The starting design is a 125-residue nanobody modelled against UPF0237 protein GT601_13760 from Acidaminobacter sp., where it lies across a helix and the neighbouring strand. All structures and binding effects described here are predictions, and none is an experimental result.

Target: MGAIQLKAVITVLGKDRPGIIAKIATALYEREVNIDDISQTIMQGLFTMVMIVDLGKLNTNIEELQAKMQEVENELGMQIRVKREEVFTAMHQI

Starting design: QVQLVESGGGLVQAGGSLRLSCAASGRTFNLLAMGWFRQAPGKEREFVAAILWYVDKTYYADSVKGRFTISRDNAKNTVYLQMNSLKPEDTAVYYCAASNRIFVGGFYESDAKYWGQGTQVTVSS

The two are predicted to dock like this:
């Protein structure tokens, strides 16, 4: 049985405002989620970001992480999505 | 791309203080961590201190805890290392390093993507 990497992609979209990265990165850090890569762009006031994160040492569960990101989404007025990479990997193996 | 320029090194007597600066330029808002490493003659480069850019966390090597303080100035994209109570064993070339990764619990040399040229610190007895 091969090991499946526990990675996720976090996407963020919305009106640019202070503190977006800090709020998300702090929530991830508190849950022992490593950030493997980040790419973000601001286009005419629109904030866009993709993070690749490692869930291997997550100190809660994926449902709690998704609930926290929804909380952040509501607080910031942003669209935040968490997609586990195992879903993408399973699709590509077909 | 990111460029790192260190300054503030020099010669100081034991017990003295120095403040190192590392100014980052270029595509800096994708940087998630910055820190300092040092290399004494004939020794391997070792971790000194790190600060996470967006998360309020700092890390120190045990050998410098209580004597060194890392800080940052976001407006200047600059990280500082305040070195107090310096000892001869702190003599080394100090390198600034930066990463687009965060690893919980530390800042590892292998994660550093960008490096400065280094600045010499010499502590005389």
């Amino acid at each position: 049985m091969g090991a499946i990497q526990l990675k996720a992609v976090i996407t963020v979209l919305g009106k640019d405002r202070p503190g977006i990265i800090a709020k998300i990165a702090t929530a991830l850090y508190e849950r022992e989620v490593n950030i493997d890569d980040i790419s973000q762009t601001i286009m005419q006031g629109l904030f866009t970001m993709v993070m690749i994160v490692d869930l291997g040492k997550l100190n809660t569960n994926i449902e709690e992480l998704q609930a926290k990101m929804q909380e952040v989404e509501n607080e910031l007025g942003m669209q935040i999505r968490v997609k586990r990479e195992e879903v993408f990997t399973a699709m590509h193996q077909i | 791309q990111v460029q790192l320029v260190e300054s503030g090194g020099g010669l100081v007597q034991a017990g003295g203080s120095l403040r190192l600066s590392c100014a980052a330029s270029g595509r800096t808002f994708n940087l998630l961590a910055m820190g300092w490493f040092r290399q004494a003659p004939g020794k391997e480069r070792e971790f000194v201190a790190a600060i996470l850019w967006y998360v309020d966390k700092t890390y120190y090597a045990d050998s410098v805890k209580g004597r060194f303080t890392i800080s940052r100035d976001n407006a200047k994209n600059t990280v500082y290392l305040q070195m107090n109570s310096l000892k001869p064993e702190d003599t080394a070339v100090y390198y600034c390093a930066a990463s687009n990764r965060i690893f919980v619990g530390g800042f590892y040399e292998s994660d550093a993507k960008y490096w400065g040229q280094g600045t010499q610190v010499t502590v005389s007895s």

Numbering is sequential along each chain, not by an antibody scheme. The binder's CDR2 covers the helix: Tyr54 rests on target Ile21 and Ala22, while Leu52, Val55, Lys57 and Tyr59 gather around target Tyr29. CDR3 follows the strand, making backbone hydrogen bonds to target Asn34 and Ile35, and CDR1 reaches target Ile35, Ile38 and Gln40. Each variant is made from the running best, initially this design, and all mutations are in the binder.

When leucine 52 to glycine, asparagine 100 to arginine and valine 104 to proline are introduced together, predicted binding declines sharply. Leu52 and Val104 normally touch target Tyr29, and Asn100 hydrogen-bonds to target Asp37. The variant has no reliable pose, and the three effects cannot be separated here.

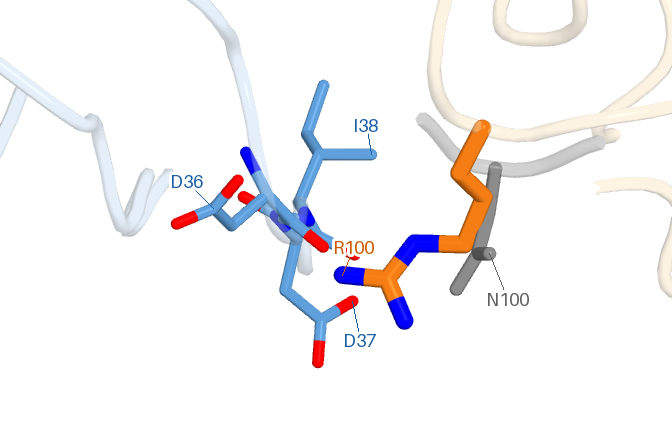
Asparagine 100 to arginine, overlaid on the earlier pose near target Asp36, Asp37 and Ile38, with the old side chain gray, the new one orange and target residues blue. In every panel, a dashed line is a polar contact in that particular model; the text follows the consensus of the predictions, so the two can differ.

The predicted effect of leucine 52 to valine, arginine 101 to proline and glycine 105 to arginine is strongly detrimental. The original Arg101 lies against target Asp36, and Gly105 grazes target Tyr29. Adding proline and removing glycine could distort CDR3, but there is no dependable pose to confirm this.

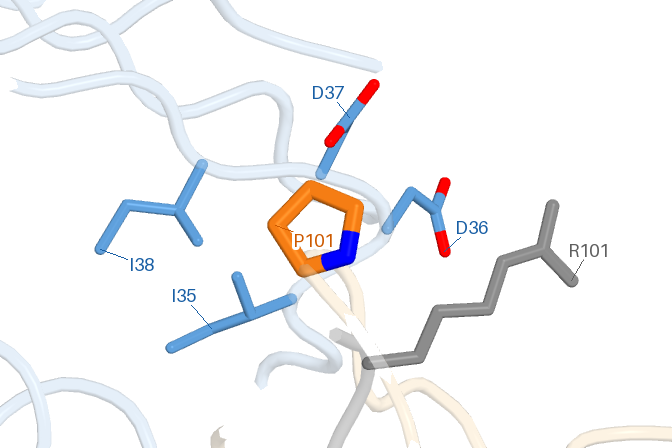
Arginine 101 to proline, overlaid on the earlier pose beside target Ile35 through Ile38.

With phenylalanine 29 to tyrosine, leucine 52 to isoleucine and tyrosine 54 to tryptophan, the binder likely ranks far below the running best. The original residues meet target Gln40, Tyr29 and the Ile21–Ala22 patch, respectively. Each mutation is conservative, yet the variant cannot be placed confidently, suggesting that shape matters at one or more of these sites.

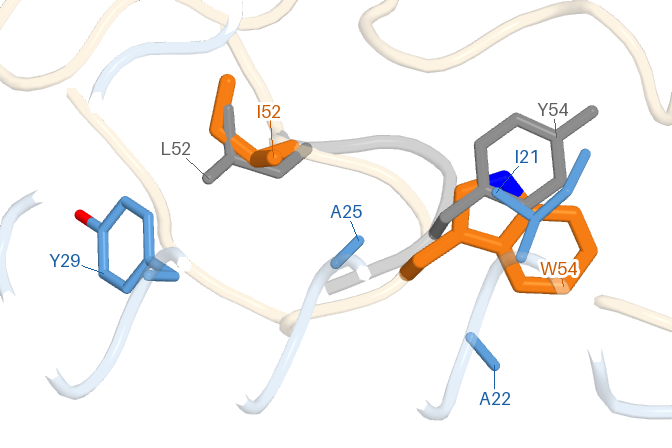
Tyrosine 54 to tryptophan and leucine 52 to isoleucine, with target Ile21, Ala22, Ala25 and Tyr29.

Versus the running best, valine 104 to proline alone is predicted to bind far worse. Val104 contacts target Tyr29 and Glu32, and its backbone hydrogen-bonds to target Asn34. Proline lacks an amide hydrogen and restricts the backbone, which may explain why no convincing pose remains.

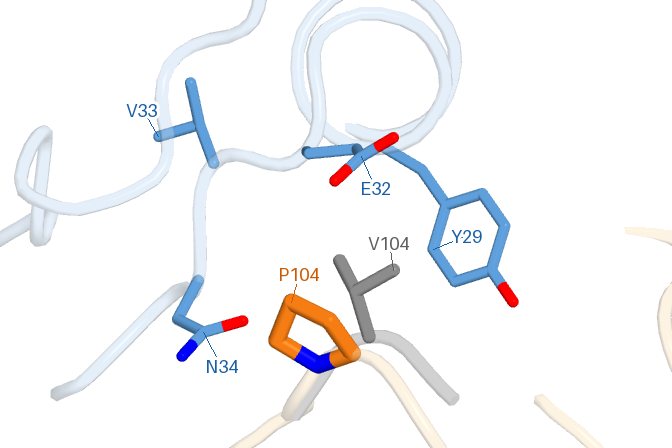
Valine 104 to proline, overlaid on the earlier pose near target Tyr29, Glu32 and Asn34.

In our computational screen, valine 104 to isoleucine is predicted to weaken binding greatly. Isoleucine adds just one carbon and could in principle keep the backbone bond to target Asn34, yet the binder's placement becomes uncertain. The contacts do not explain so large a loss.

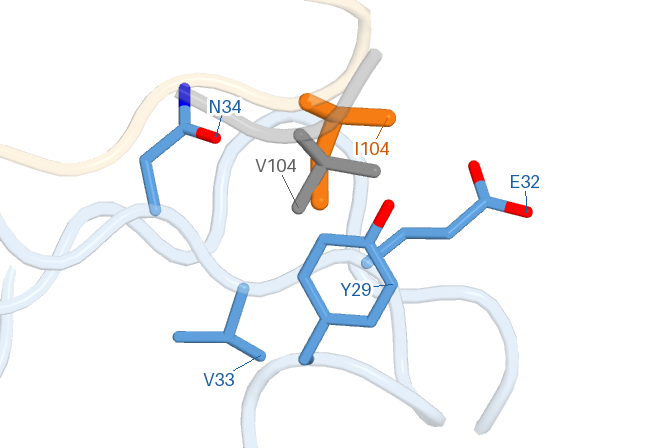
Valine 104 to isoleucine, with target Tyr29, Glu32 and Asn34.

For tyrosine 54 to aspartate, asparagine 100 to alanine and phenylalanine 103 to asparagine, the computed verdict is strongly detrimental. The mutations remove the rings lying on target Ile21, Ala22 and Asn34, along with the amide bonded to target Asp37, and no credible pose emerges. A charge beside the nonpolar helix patch is one plausible cost.

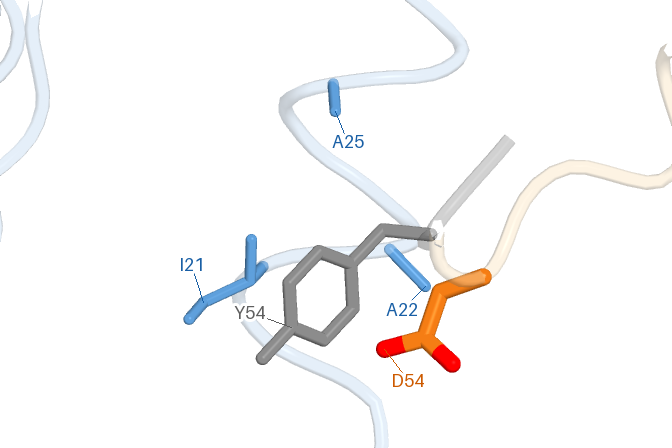
Tyrosine 54 to aspartate, overlaid on the earlier pose near target Ile21, Ala22 and Ala25.

When leucine 52 to glycine is introduced alone, predicted binding falls steeply. Glycine offers no side chain to target Tyr29 and may also loosen CDR2. Either could account for the lack of a well-defined pose.

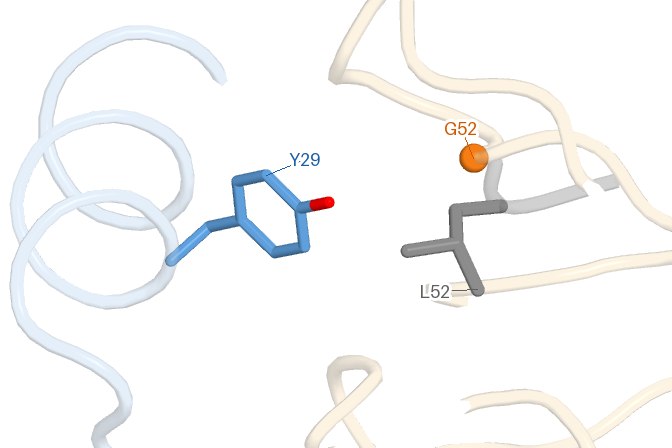
Leucine 52 to glycine, beside target Tyr29.

The predicted effect of phenylalanine 103 to tyrosine is strongly favorable, and this variant becomes the running best. The ring still lies on target Asn34, where a hydroxyl may suit the polar surroundings. Elsewhere, the binder's Phe29 backbone and Asn30 gain hydrogen bonds to target Gln40, while Asn100 loses its bond to target Asp37. The hydroxyl shows no bond of its own, so the gain may reflect a resettling of the interface.

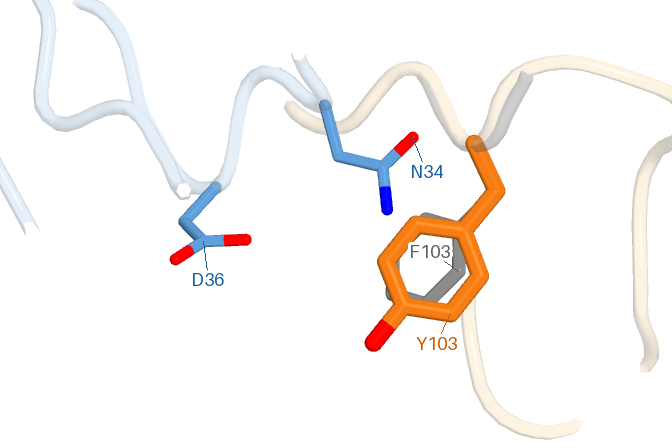
Phenylalanine 103 to tyrosine, with target Asn34 and Asp36.

With leucine 32 to asparagine, tyrosine 59 to leucine and asparagine 100 to threonine, the binder likely ranks far below the running best. A polar group replaces the leucine covering target Ile35 and Ile38, and the hydroxyl bonded to target Tyr29 disappears. Both seem likelier costs than changing Asn100, now only in light contact, but no trustworthy pose is available.

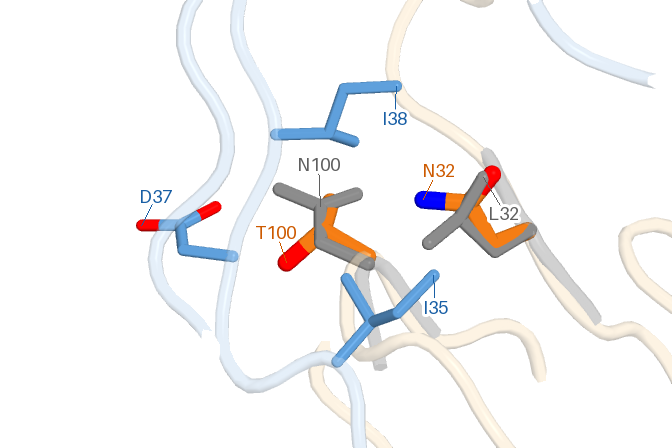
Leucine 32 to asparagine and asparagine 100 to threonine, overlaid on the earlier pose near target Ile35, Asp37 and Ile38.

Versus the running best, isoleucine 102 to arginine is expected to bind far worse. Arginine keeps the packing on target Tyr29 and Ile35 and the backbone pairing with Ile35, and adds hydrogen bonds to the target backbone at Ala25 and Val33. Binder Asn100 regains its bond to target Asp37, while binder Phe29 loses its bond to target Gln40. Burying a charge among nonpolar side chains probably costs more than the new bonds repay.

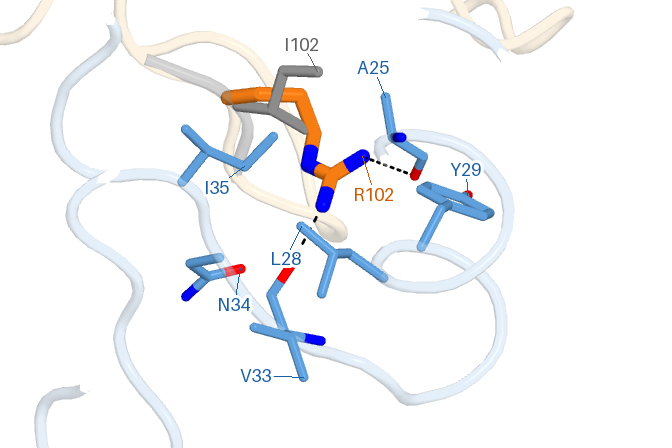
Isoleucine 102 to arginine, with target Ala25, Tyr29, Val33 and Ile35.

In our screen, phenylalanine 29 to alanine, asparagine 30 to serine and isoleucine 102 to leucine are predicted to strengthen binding, and all three join Tyr103 in the running best. The smaller CDR1 residues give up their packing and their hydrogen bonds to target Gln40. Leu102 keeps both packing and backbone pairing with target Ile35 but eases off target Tyr29, while binder Val55 gains contact with target Thr26. These mostly reduced contacts do not readily explain the gain, and no single mutation can be credited.

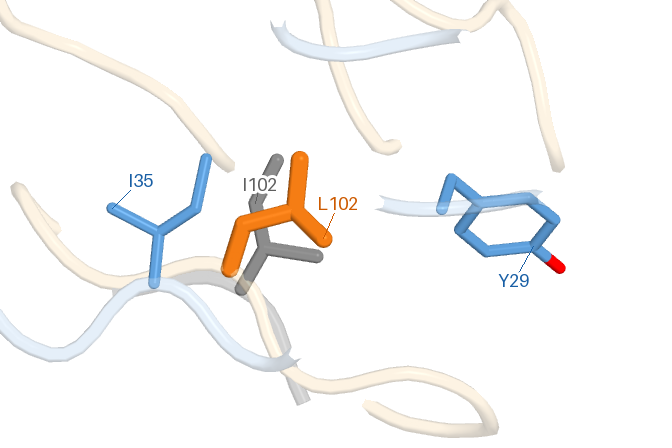
Isoleucine 102 to leucine, with target Tyr29 and Ile35.

For alanine 29 to proline, the computed verdict is roughly neutral, and the running best keeps alanine. Both residues only brush target Ile21 and Gln40, so there seems to be little contact to gain or lose.

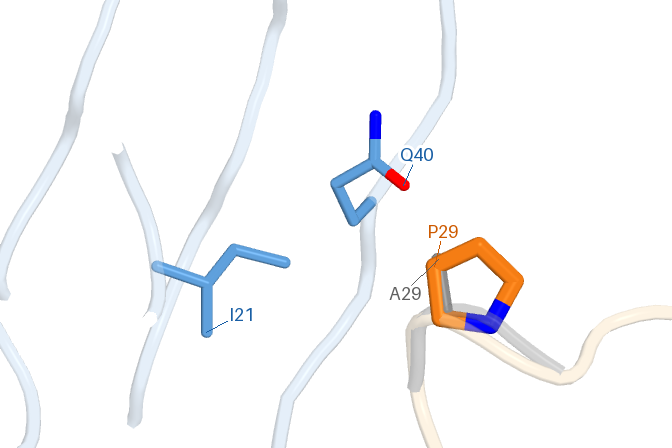
Alanine 29 to proline, with target Ile21 and Gln40.

When leucine 52 to glycine, asparagine 100 to arginine and valine 104 to proline are introduced into the updated running best, predicted binding again collapses, leaving no reliable pose. Leu52 and Val104 still contact target Tyr29 in the parent, and the improvements elsewhere apparently cannot compensate for these mutations.

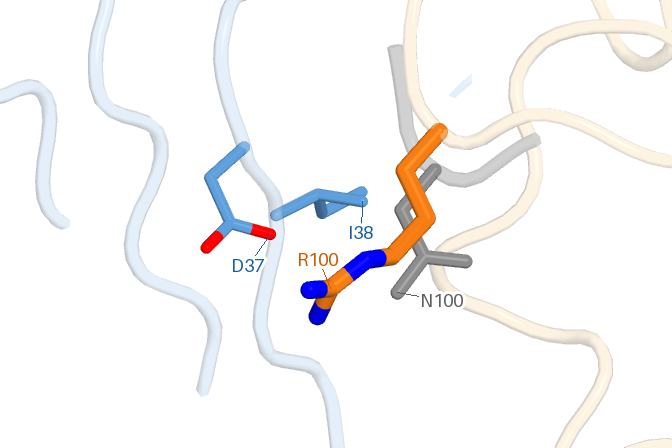
Asparagine 100 to arginine, overlaid on the earlier pose near target Asp37 and Ile38.

The modelled effect of tyrosine 54 to arginine, lysine 57 to valine and valine 104 to alanine is strongly detrimental. A charge replaces the ring on target Ile21 and Ala22, and two side chains touching target Tyr29 get shorter. Poorer coverage of the helix is plausible, though the pose is too uncertain to tell.

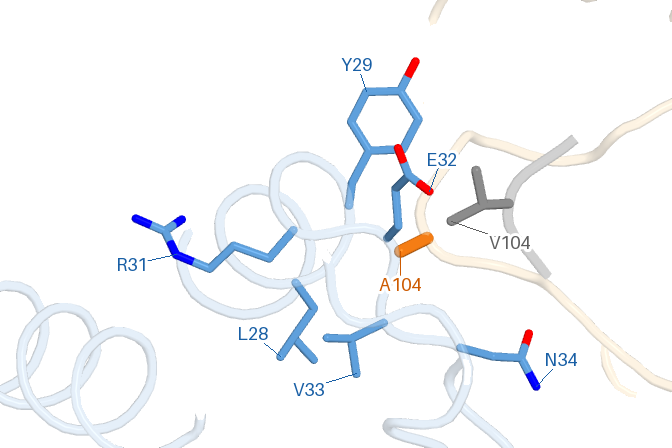
Valine 104 to alanine, with target Tyr29, Glu32 and Asn34.

With arginine 101 to asparagine, the binder likely ranks below the running best. Both residues hydrogen-bond to the backbone of target Asp36, but only arginine also packs against that residue. Its length, and perhaps its positive charge near the aspartate, appear to help.

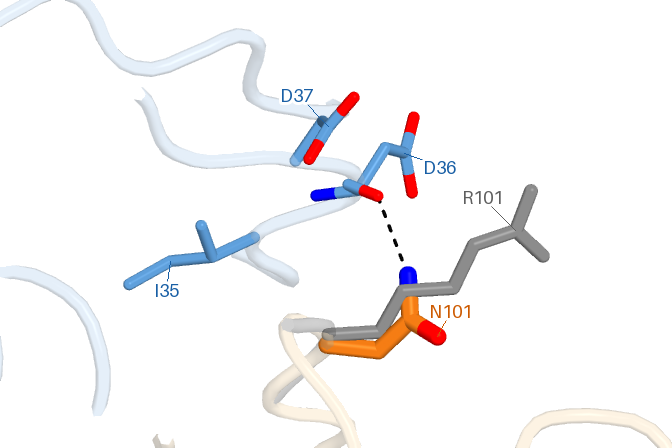
Arginine 101 to asparagine, with target Ile35, Asp36 and Asp37.

Versus the running best, the combination of alanine 29 to phenylalanine, tyrosine 54 to arginine and tyrosine 103 to phenylalanine is predicted to bind far worse. It reverses the favorable mutation beside target Asn34 and puts a charge where Tyr54 meets target Ile21 and Ala22. Either may contribute, but the variant yields no clear pose.

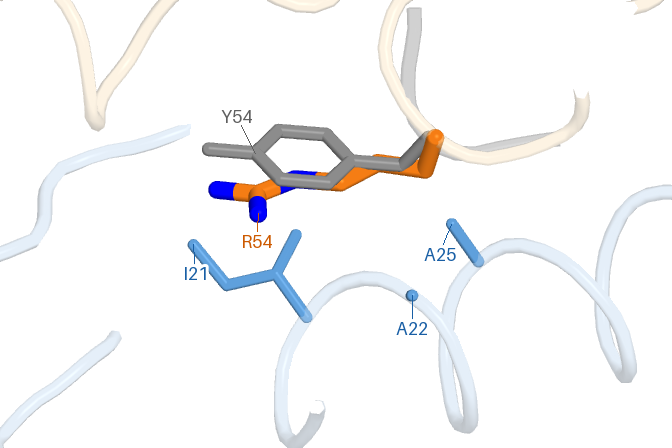
Tyrosine 54 to arginine, overlaid on the earlier pose near target Ile21, Ala22 and Ala25.

In our screen, valine 104 to tyrosine is predicted to weaken binding. Tyrosine preserves the contacts with target Tyr29, Glu32 and Asn34. Binder Asn100 and Tyr103 even gain hydrogen bonds to target Asp37 and Asp36, respectively, and Leu102 now lies against target Tyr29. These contacts do not explain the decline, and neither does size alone, since the smaller isoleucine fares worse in the starting design.

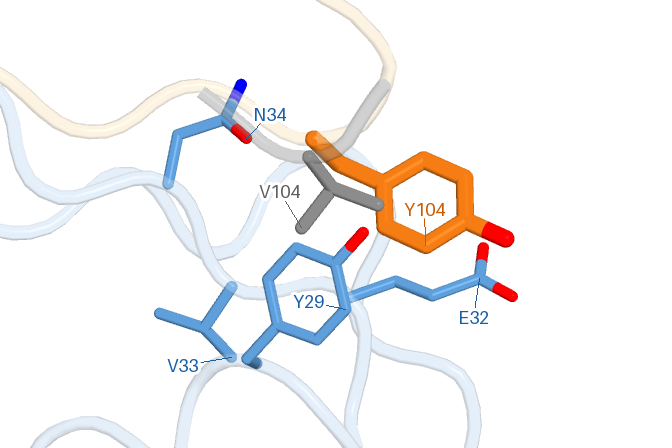
Valine 104 to tyrosine, with target Tyr29, Glu32 and Asn34.

The best design overall carries phenylalanine 29 to alanine, asparagine 30 to serine, isoleucine 102 to leucine and phenylalanine 103 to tyrosine. It is predicted to bind far better than the start, with a confidently modelled interface that includes a hydrogen bond from binder Arg27 to the backbone of target Gln40.

Final design: QVQLVESGGGLVQAGGSLRLSCAASGRTASLLAMGWFRQAPGKEREFVAAILWYVDKTYYADSVKGRFTISRDNAKNTVYLQMNSLKPEDTAVYYCAASNRLYVGGFYESDAKYWGQGTQVTVSS

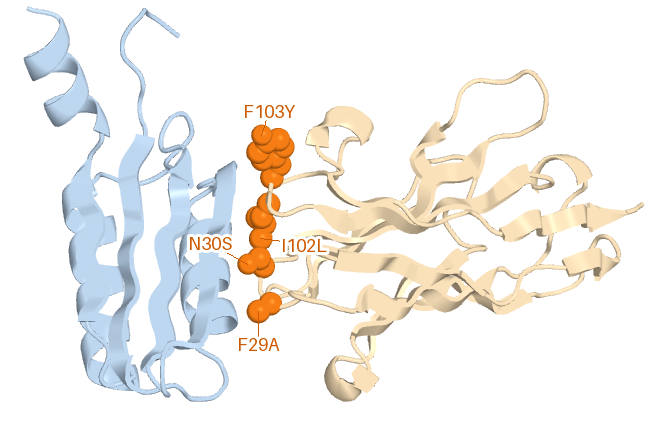
The whole final complex, with the target pale blue, the binder pale orange and side chains that differ from the start as orange spheres.

The predictions favor a binder that surrounds target Tyr29 while bonding through its backbone to target Asn34 and Ile35. In CDR3, they favor a long, positive arginine at 101, an aliphatic residue such as leucine at 102, tyrosine over phenylalanine at 103, and valine at 104. Against the helix, they favor keeping the binder's nonpolar Leu52. Nonpolar Leu32, aromatic Tyr54, long Lys57 and hydrogen-bonding Tyr59 also look worth keeping, although they are only mutated in combinations. Binder positions 29 and 30 can be small. The predictions argue against glycine at 52, arginine at 102, proline, isoleucine or tyrosine at 104 and, less certainly, a charge at 54. Extra hydrogen bonds alone are no assurance of better predicted binding.